Fitting a helical minibinder to a winged helix-turn-helix regulator

How can a small protein grip a surface where charged, hydrogen-bonding and oily side chains lie close together? Each polar group it covers gives up water and needs a new partner, while each nonpolar patch needs a matching shape. That is the problem posed by this target, a winged helix-turn-helix transcriptional regulator from Eubacteriales. All structures and outcomes here are computed predictions, and none comes from an experiment.

The target sequence is: MDAARATVKKAGENVFLSQMEYRLLLMFMRNQGKVFTREEILSIVWEDSSQFLHRNTLTVYIKRLRQKLEDNPNEPEILKTIRETGYYIDR

The starting binder, 63 residues long, is: SEEELEELIEDERDELMALIQLTALLRYHIKRGSSEDRVRGIIYDIVEISKDFIRVVRRRRAQ

Predicted structure:
Amino acid sequence: MDAARATVKKAGENVFLSQMEYRLLLMFMRNQGKVFTREEILSIVWEDSSQFLHRNTLTVYIKRLRQKLEDNPNEPEILKTIRETGYYIDR
Amino acid sequence: SEEELEELIEDERDELMALIQLTALLRYHIKRGSSEDRVRGIIYDIVEISKDFIRVVRRRRAQ
């Protein structure tokens, strides 16, 4: 499998994720029910590289991930936000 | 509406900042000699986010 993209299934269809989008999703899927702060997510997914990233970049990745995973990205049911706290997957 | 405009401005700002930050990240990985796959993944994201940025800017200016 090419490390630059990964494939996941949504309603029987293949959806391609970038490497970083996949790592982000994998983190949430392995820790369902846990609310991650933005700083935690940056540190876990981007590790030492997180020093170059801010919440703006994470916001963009979350938006893109929702566009690929949610039926309605404006009313997310999989990847949820807790205002002023962070993000989680509840399952 | 004013709320819609503010959301578009915030989206434009967020995407621009992401591009700036990813460019710095790209430079870091090139300097440390990271794998071709790692570098290519960052470039891919920069390209994709750039496309989204163009759409956000056009929507904002078109109202």
């Amino acid at each position: 499998m090419d490390a630059a993209r990964a494939t996941v299934k949504k309603a029987g269809e293949n959806v391609f994720l970038s490497q970083m989008e996949y790592r982000l999703l994998l983190m949430f899927m392995r820790n369902q029910g846990k609310v991650f702060t933005r700083e935690e997510i940056l540190s876990i997914v981007w590790e030492d590289s997180s020093q170059f990233l801010h919440r703006n970049t994470l916001t963009v990745y979350i938006k893109r991930l929702r566009q690929k995973l949610e039926d309605n990205p404006n009313e997310p049911e999989i990847l949820k936000t807790i205002r002023e706290t962070g993000y989680y997957i509840d399952r | 509406s004013e709320e819609e405009l503010e959301e578009l401005i915030e989206d434009e700002r967020d995407e621009l900042m992401a591009l700036i930050q990813l460019t710095a990240l790209l430079r870091y990985h090139i300097k440390r000699g990271s794998s071709e796959d790692r570098v290519r993944g960052i470039i891919y994201d920069i390209v994709e986010i750039s496309k989204d940025f163009i759409r956000v800017v056009r929507r904002r200016r078109a109202q």

From the binder's first helix, Asp11 and Glu15 pair with target Lys63, Ala18 rests against target Thr57 and Val60, and Gln21 reaches the target loop at Leu53 and His54. From the second helix, Asp45 hydrogen bonds to target Ser18 and Tyr61, Ile49 meets target Val60, and Glu48 and Asp52 pair with target Arg64. Each mutant is made from the best design so far, the incumbent, and compared with it.

What follows from D37E, which lengthens an acidic side chain in the binder's second helix? The change is predicted to be helpful, and the mutant becomes the incumbent. Asp37 only grazes target Ala3, while Glu37 brushes both Ala3 and Ala4. Such faint contacts do not explain the gain, though glutamate's greater preference for helices may contribute.

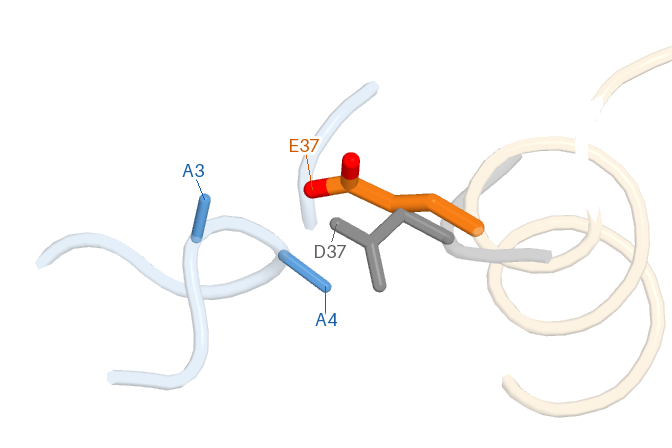
D37E is shown near target Ala3 and Ala4, with the old side chain gray, the new one orange and target residues blue. The close-ups each come from a single predicted structure, whose polar contacts are dashed; the description keeps to bonds found in a majority of the models.

How does I49L fare, exchanging one isomer for another in the second helix? It is predicted to be very harmful. Ile49 lies against target Val60, whereas the mutant cannot be placed on the target with confidence. Leucine branches farther from the backbone, so the site may depend on shape as well as oiliness.

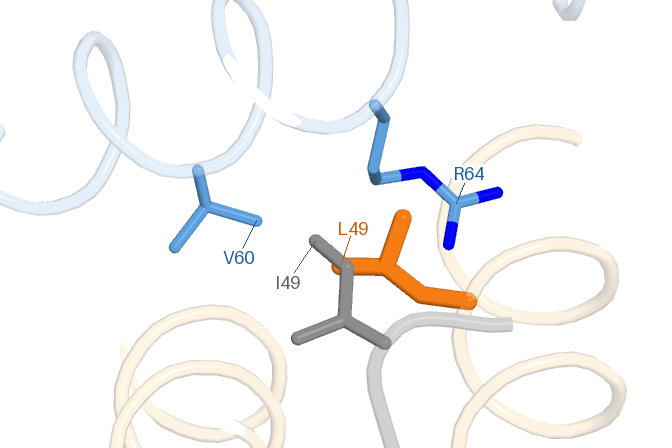
I49L is shown with target Val60 and Arg64.

What does D45P do, one turn earlier in that helix? This change is predicted to be severely harmful. Asp45 hydrogen bonds to target Ser18 and Tyr61 and leans against the tyrosine, and with proline no reliable complex emerges. Proline lacks the carboxylate and cannot donate a backbone hydrogen bond, so both the interface and the helix probably suffer.

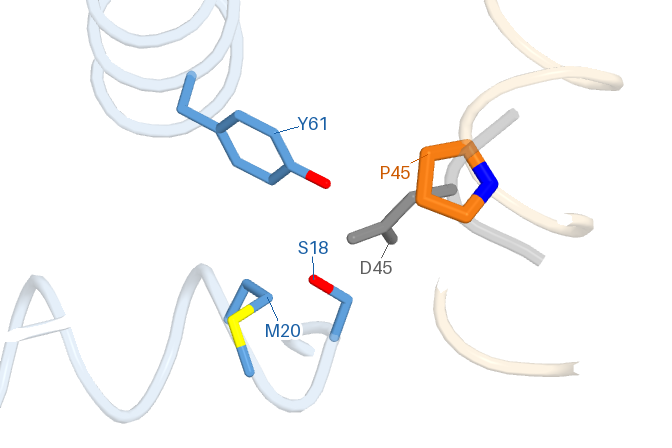
D45P appears beside target Ser18, Met20 and Tyr61.

And Q21P, in the first helix? The prediction is that it is very harmful. Gln21 fits against target Leu53 and His54 and hydrogen bonds to Thr57 and the backbone of His54. The mutant has no dependable binding arrangement, plausibly because proline both removes the amide and distorts the helix.

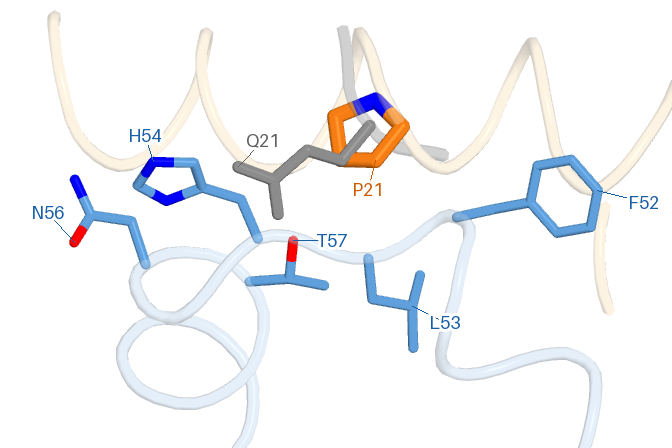
Q21P is drawn with target Phe52, Leu53, His54, Asn56 and Thr57.

What happens when E37P replaces the binder's new glutamate? It is predicted to be strongly harmful, so Glu37 stays. Light contact with target Ala3 and Ala4 gives way to light contact with Gln19, and binder Asp11 loses its salt bridge to target Lys63. A loss on the other helix suggests that proline shifts how the whole binder sits.

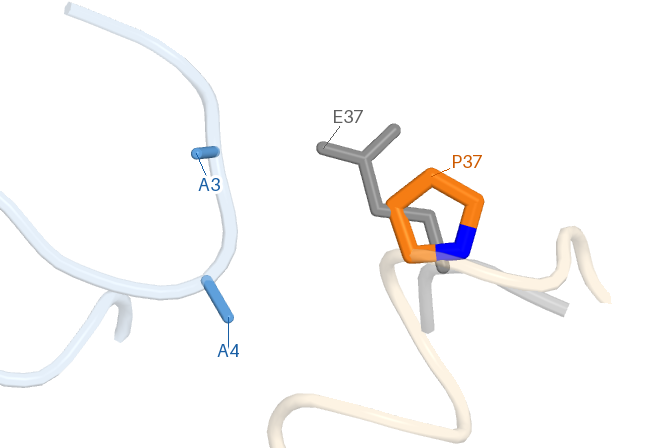
E37P is shown near target Ala3 and Ala4.

How does the second helix respond to an aromatic ring, in D45Y? The change is predicted to be very harmful. No trustworthy complex remains to replace the one in which Asp45 bonds to target Ser18 and Tyr61. Tyrosine can hydrogen bond, but its bulky, neutral side chain is probably a poor substitute for a compact carboxylate.

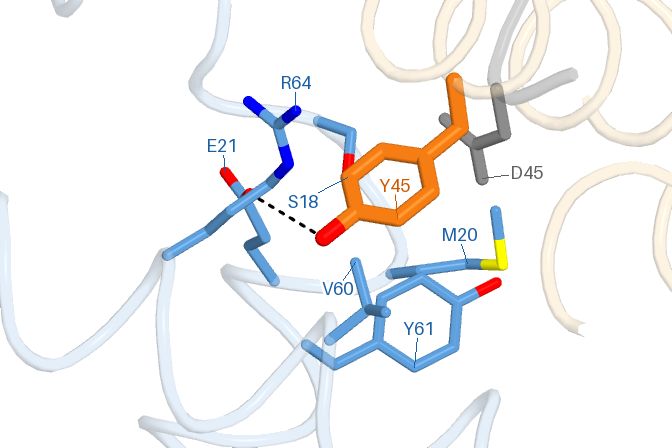
D45Y is drawn among target Ser18, Met20, Glu21, Val60, Tyr61 and Arg64.

What about D45V, which is close to aspartate in size? It too is predicted to be severely harmful, and the binder's placement is again uncertain. Valine's side chain cannot hydrogen bond to target Ser18 or Tyr61. Since proline, tyrosine and valine differ so much yet fare alike, loss of the carboxylate is the simplest shared explanation.

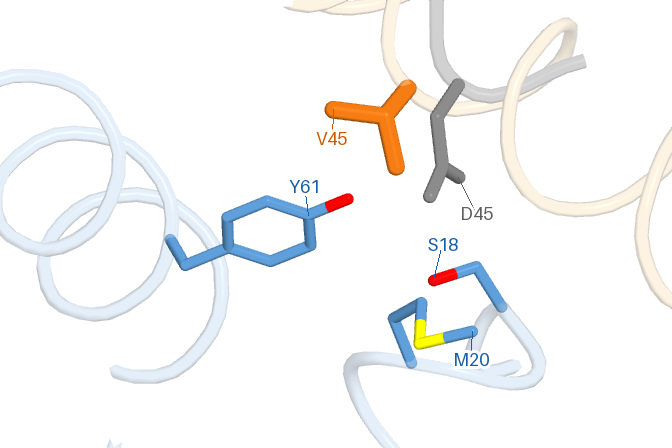
D45V appears with target Ser18, Met20 and Tyr61.

What comes of adding a methyl group to the second helix with G41A? This is predicted to be helpful, and the incumbent now carries both D37E and G41A. Gly41 has no consistent partner, but Ala41 settles against target Gln19. Binder Glu37 also gains a hydrogen bond to Gln19, binder Gln21 gains one to target Asn56, and binder Leu25 meets target Leu53. Alanine probably fills a small gap while steadying the helix.

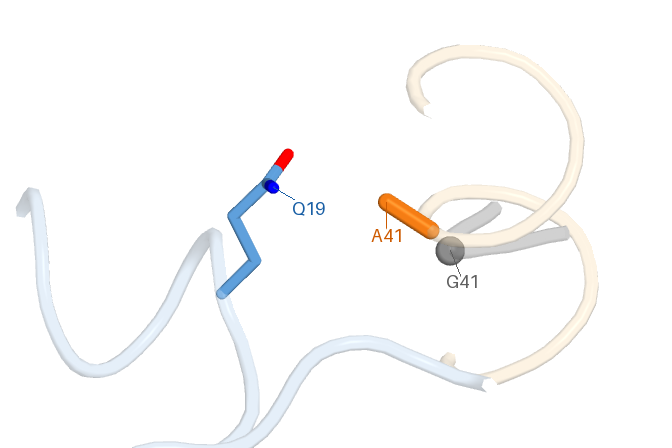
G41A is shown beside target Gln19.

What is the effect of D52E, a longer acid farther along the second helix? It is predicted to be very harmful. Asp52 forms a salt bridge with target Arg64, which Glu52 merely skims. Binder Asp14 gains contact with target Thr59, but binder Asp11 loses its bridge to target Lys63. The charge is unchanged, so its exact placement seems to matter.

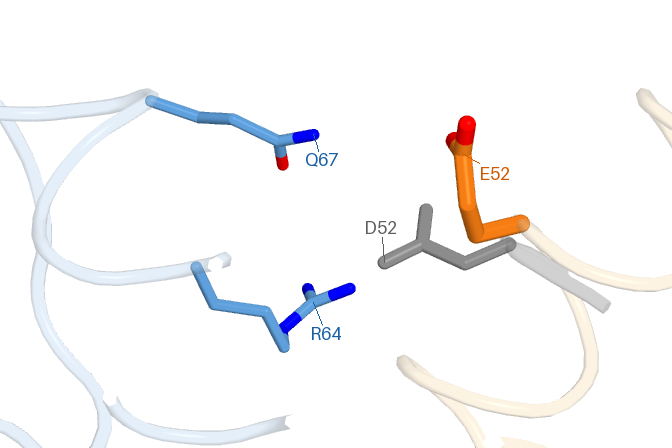
D52E is drawn with target Arg64 and Gln67.

How does I49L fare now that the incumbent contains Ala41? Once more it is predicted to be strongly harmful. Isoleucine sits against target Val60, and leucine yields no convincing complex. The same result in both backgrounds supports the inference that isoleucine's shape matters here.

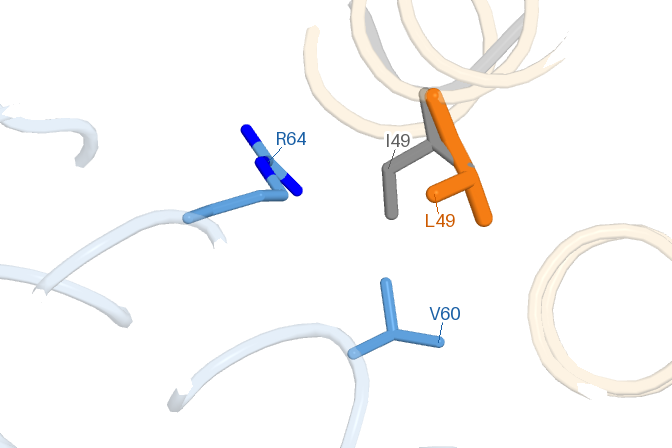
I49L is shown again with target Val60 and Arg64.

What does A18N do in the first helix? The change is predicted to be severely harmful. Ala18 nestles against target Thr57 and Val60, and with asparagine the binder finds no reliable position. A larger, polar group probably crowds this close approach and may be buried without suitable hydrogen-bond partners.

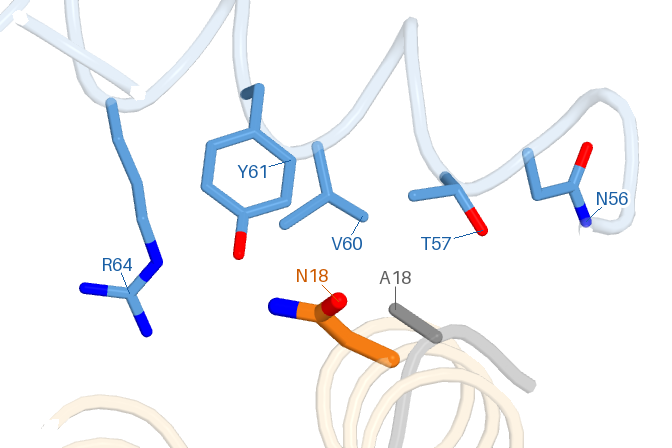
A18N appears among target Asn56, Thr57, Val60, Tyr61 and Arg64.

What if E48A trims an acid in the second helix to a methyl group? That is predicted to be very harmful. Glu48 makes a salt bridge with target Arg64, while Ala48 hardly reaches it. Removing negative charge near the arginine is a plausible cause.

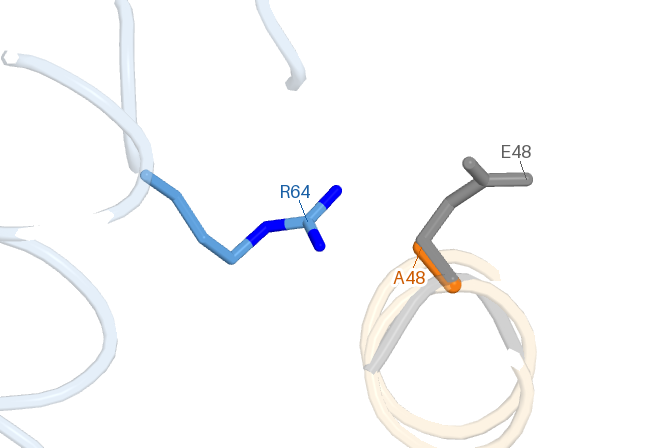
E48A is shown beside target Arg64.

And if E48G removes that side chain altogether? It is predicted to be harmful, though less so than alanine. A backbone hydrogen bond to target Arg64 replaces the salt bridge, and binder Tyr44 loses contact with target Arg5. The new bond may partly offset the missing charge, but Glu48 stays.

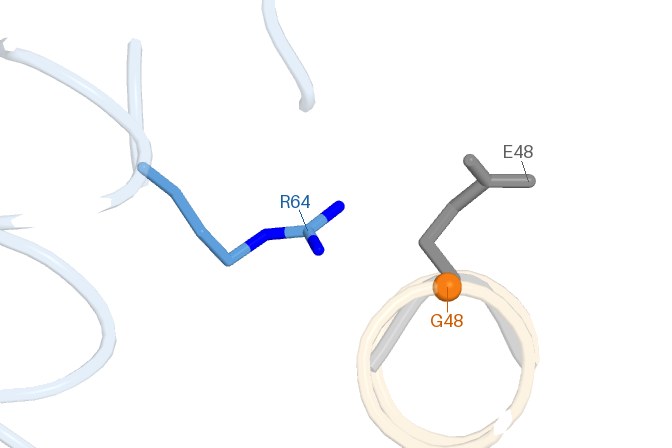
E48G is drawn with target Arg64.

How does R40P, also in the second helix, turn out? It is predicted to be strongly harmful. Arg40 forms a salt bridge with target Asp2, whereas Pro40 keeps no regular contact with the target. The lost charge pair and a disturbed helix could each contribute, and this mutant cannot separate them.

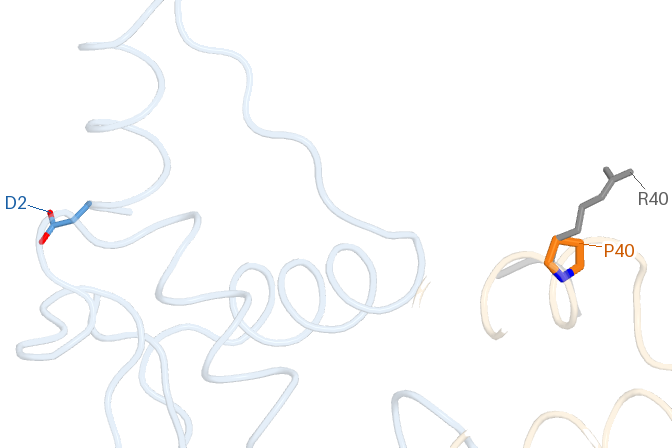
R40P appears near target Asp2.

What results from shortening a nonpolar side chain in the first helix with L25A? The change is predicted to be helpful, and it joins D37E and G41A in the incumbent. Leu25 presses against target Ser49, Phe52 and Leu53, which Ala25 only brushes. Meanwhile binder Ala24 gains contact with target Phe52, and binder Tyr28 with target Asp48, suggesting that less bulk lets the neighbors settle closer. Binder Glu48 loses its salt bridge to target Arg64, so that bridge is apparently dispensable in this arrangement.

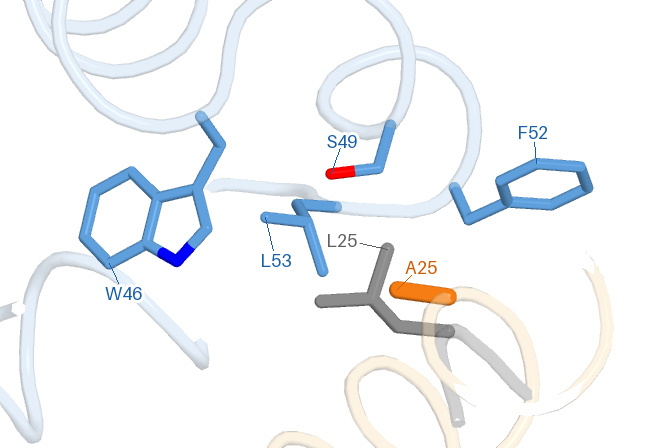
L25A is shown with target Trp46, Ser49, Phe52 and Leu53.

What happens when D14N turns an acid in the first helix into an amide? It is predicted to be harmless, with no real gain, and the incumbent stands. Asn14 keeps the hydrogen bond to target Asn56 and adds contact with Thr59, so the negative charge appears unnecessary.

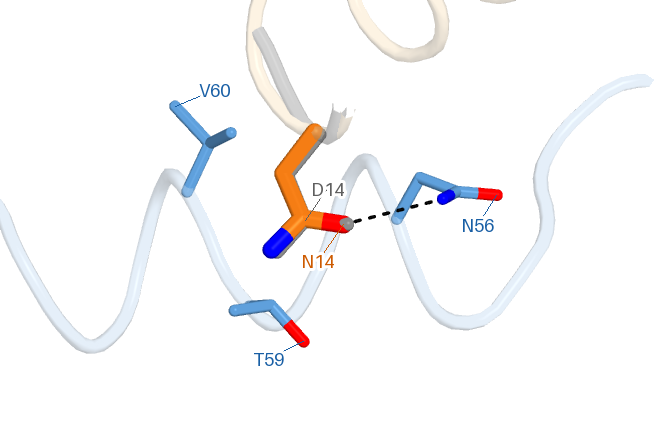
D14N is drawn with target Asn56, Thr59 and Val60.

What about the longer amide of D14Q? This is also predicted to be harmless, leaving the incumbent in place. Gln14 touches target Thr59, and its hydrogen bond to Asn56 now involves the backbone. Binder Ala25 gains contact with target Phe52, and binder Arg38 pairs with target Asp48. However, binder Met17, Leu22 and Tyr28 lose contact with target Asn56, Thr57 and Ser49, respectively. The gains and losses may roughly cancel.

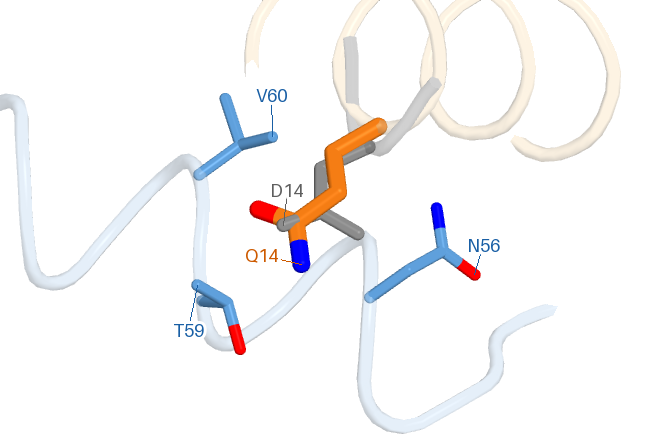
D14Q appears beside target Asn56, Thr59 and Val60.

How does M17L fare, putting a branched side chain in place of a flexible one in the first helix? It is predicted to be harmless but essentially neutral, and is not carried forward. Both residues lie against target Asn56, which suggests that either nonpolar shape can supply this contact.

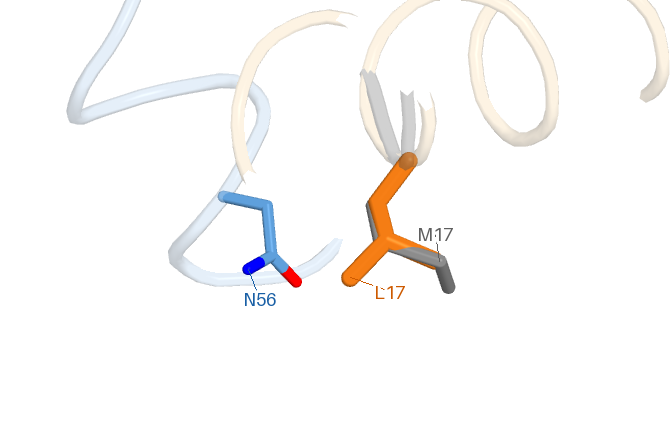
M17L is shown next to target Asn56.

The best design overall combines D37E, G41A and L25A. It is predicted to be far better than the starting binder, and its interface is modelled with confidence.

Its sequence is: SEEELEELIEDERDELMALIQLTAALRYHIKRGSSEERVRAIIYDIVEISKDFIRVVRRRRAQ

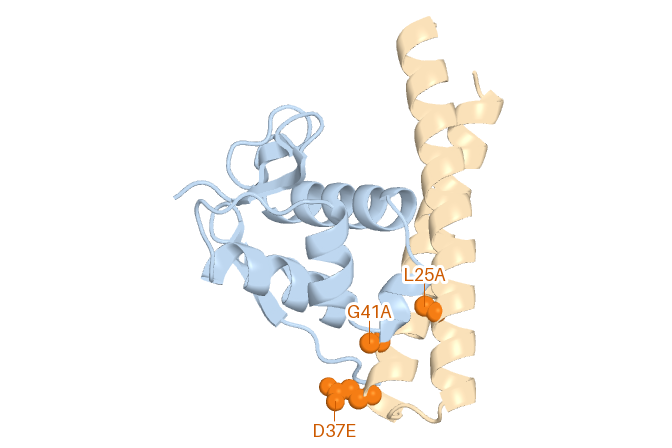
The whole final complex is shown with the target pale blue, the binder pale orange and the side chains changed by D37E, G41A and L25A as orange spheres.

What, then, does this target want from a binder? The predictions favor a closely fitted center: Asp45 bonding to target Ser18 and Tyr61, Gln21 bonding to target His54, Asn56 and Thr57, and Ile49 against target Val60, Tyr61 and Arg64. They favor alanine where the proteins approach closely, at binder position 18 by target Thr57 and Val60, at 41 by target Gln19, and at 25, whose neighbors Ala24 and Tyr28 meet target Phe52.

Around that center, the predictions favor complementary charges, with binder Asp11 and Glu15 facing target Lys63 and the short Asp52 facing target Arg64. They also favor Glu37 near target Gln19 and keeping binder Arg40 and Glu48, although the salt bridges of those last two are not part of the final interface. Binder position 14 tolerates an acid or an amide, and position 17 methionine or leucine. The changes to avoid are proline at binder positions 21, 37, 40 and 45, loss of the acid at 45 or 48, asparagine at 18, and even the conservative-looking I49L and D52E.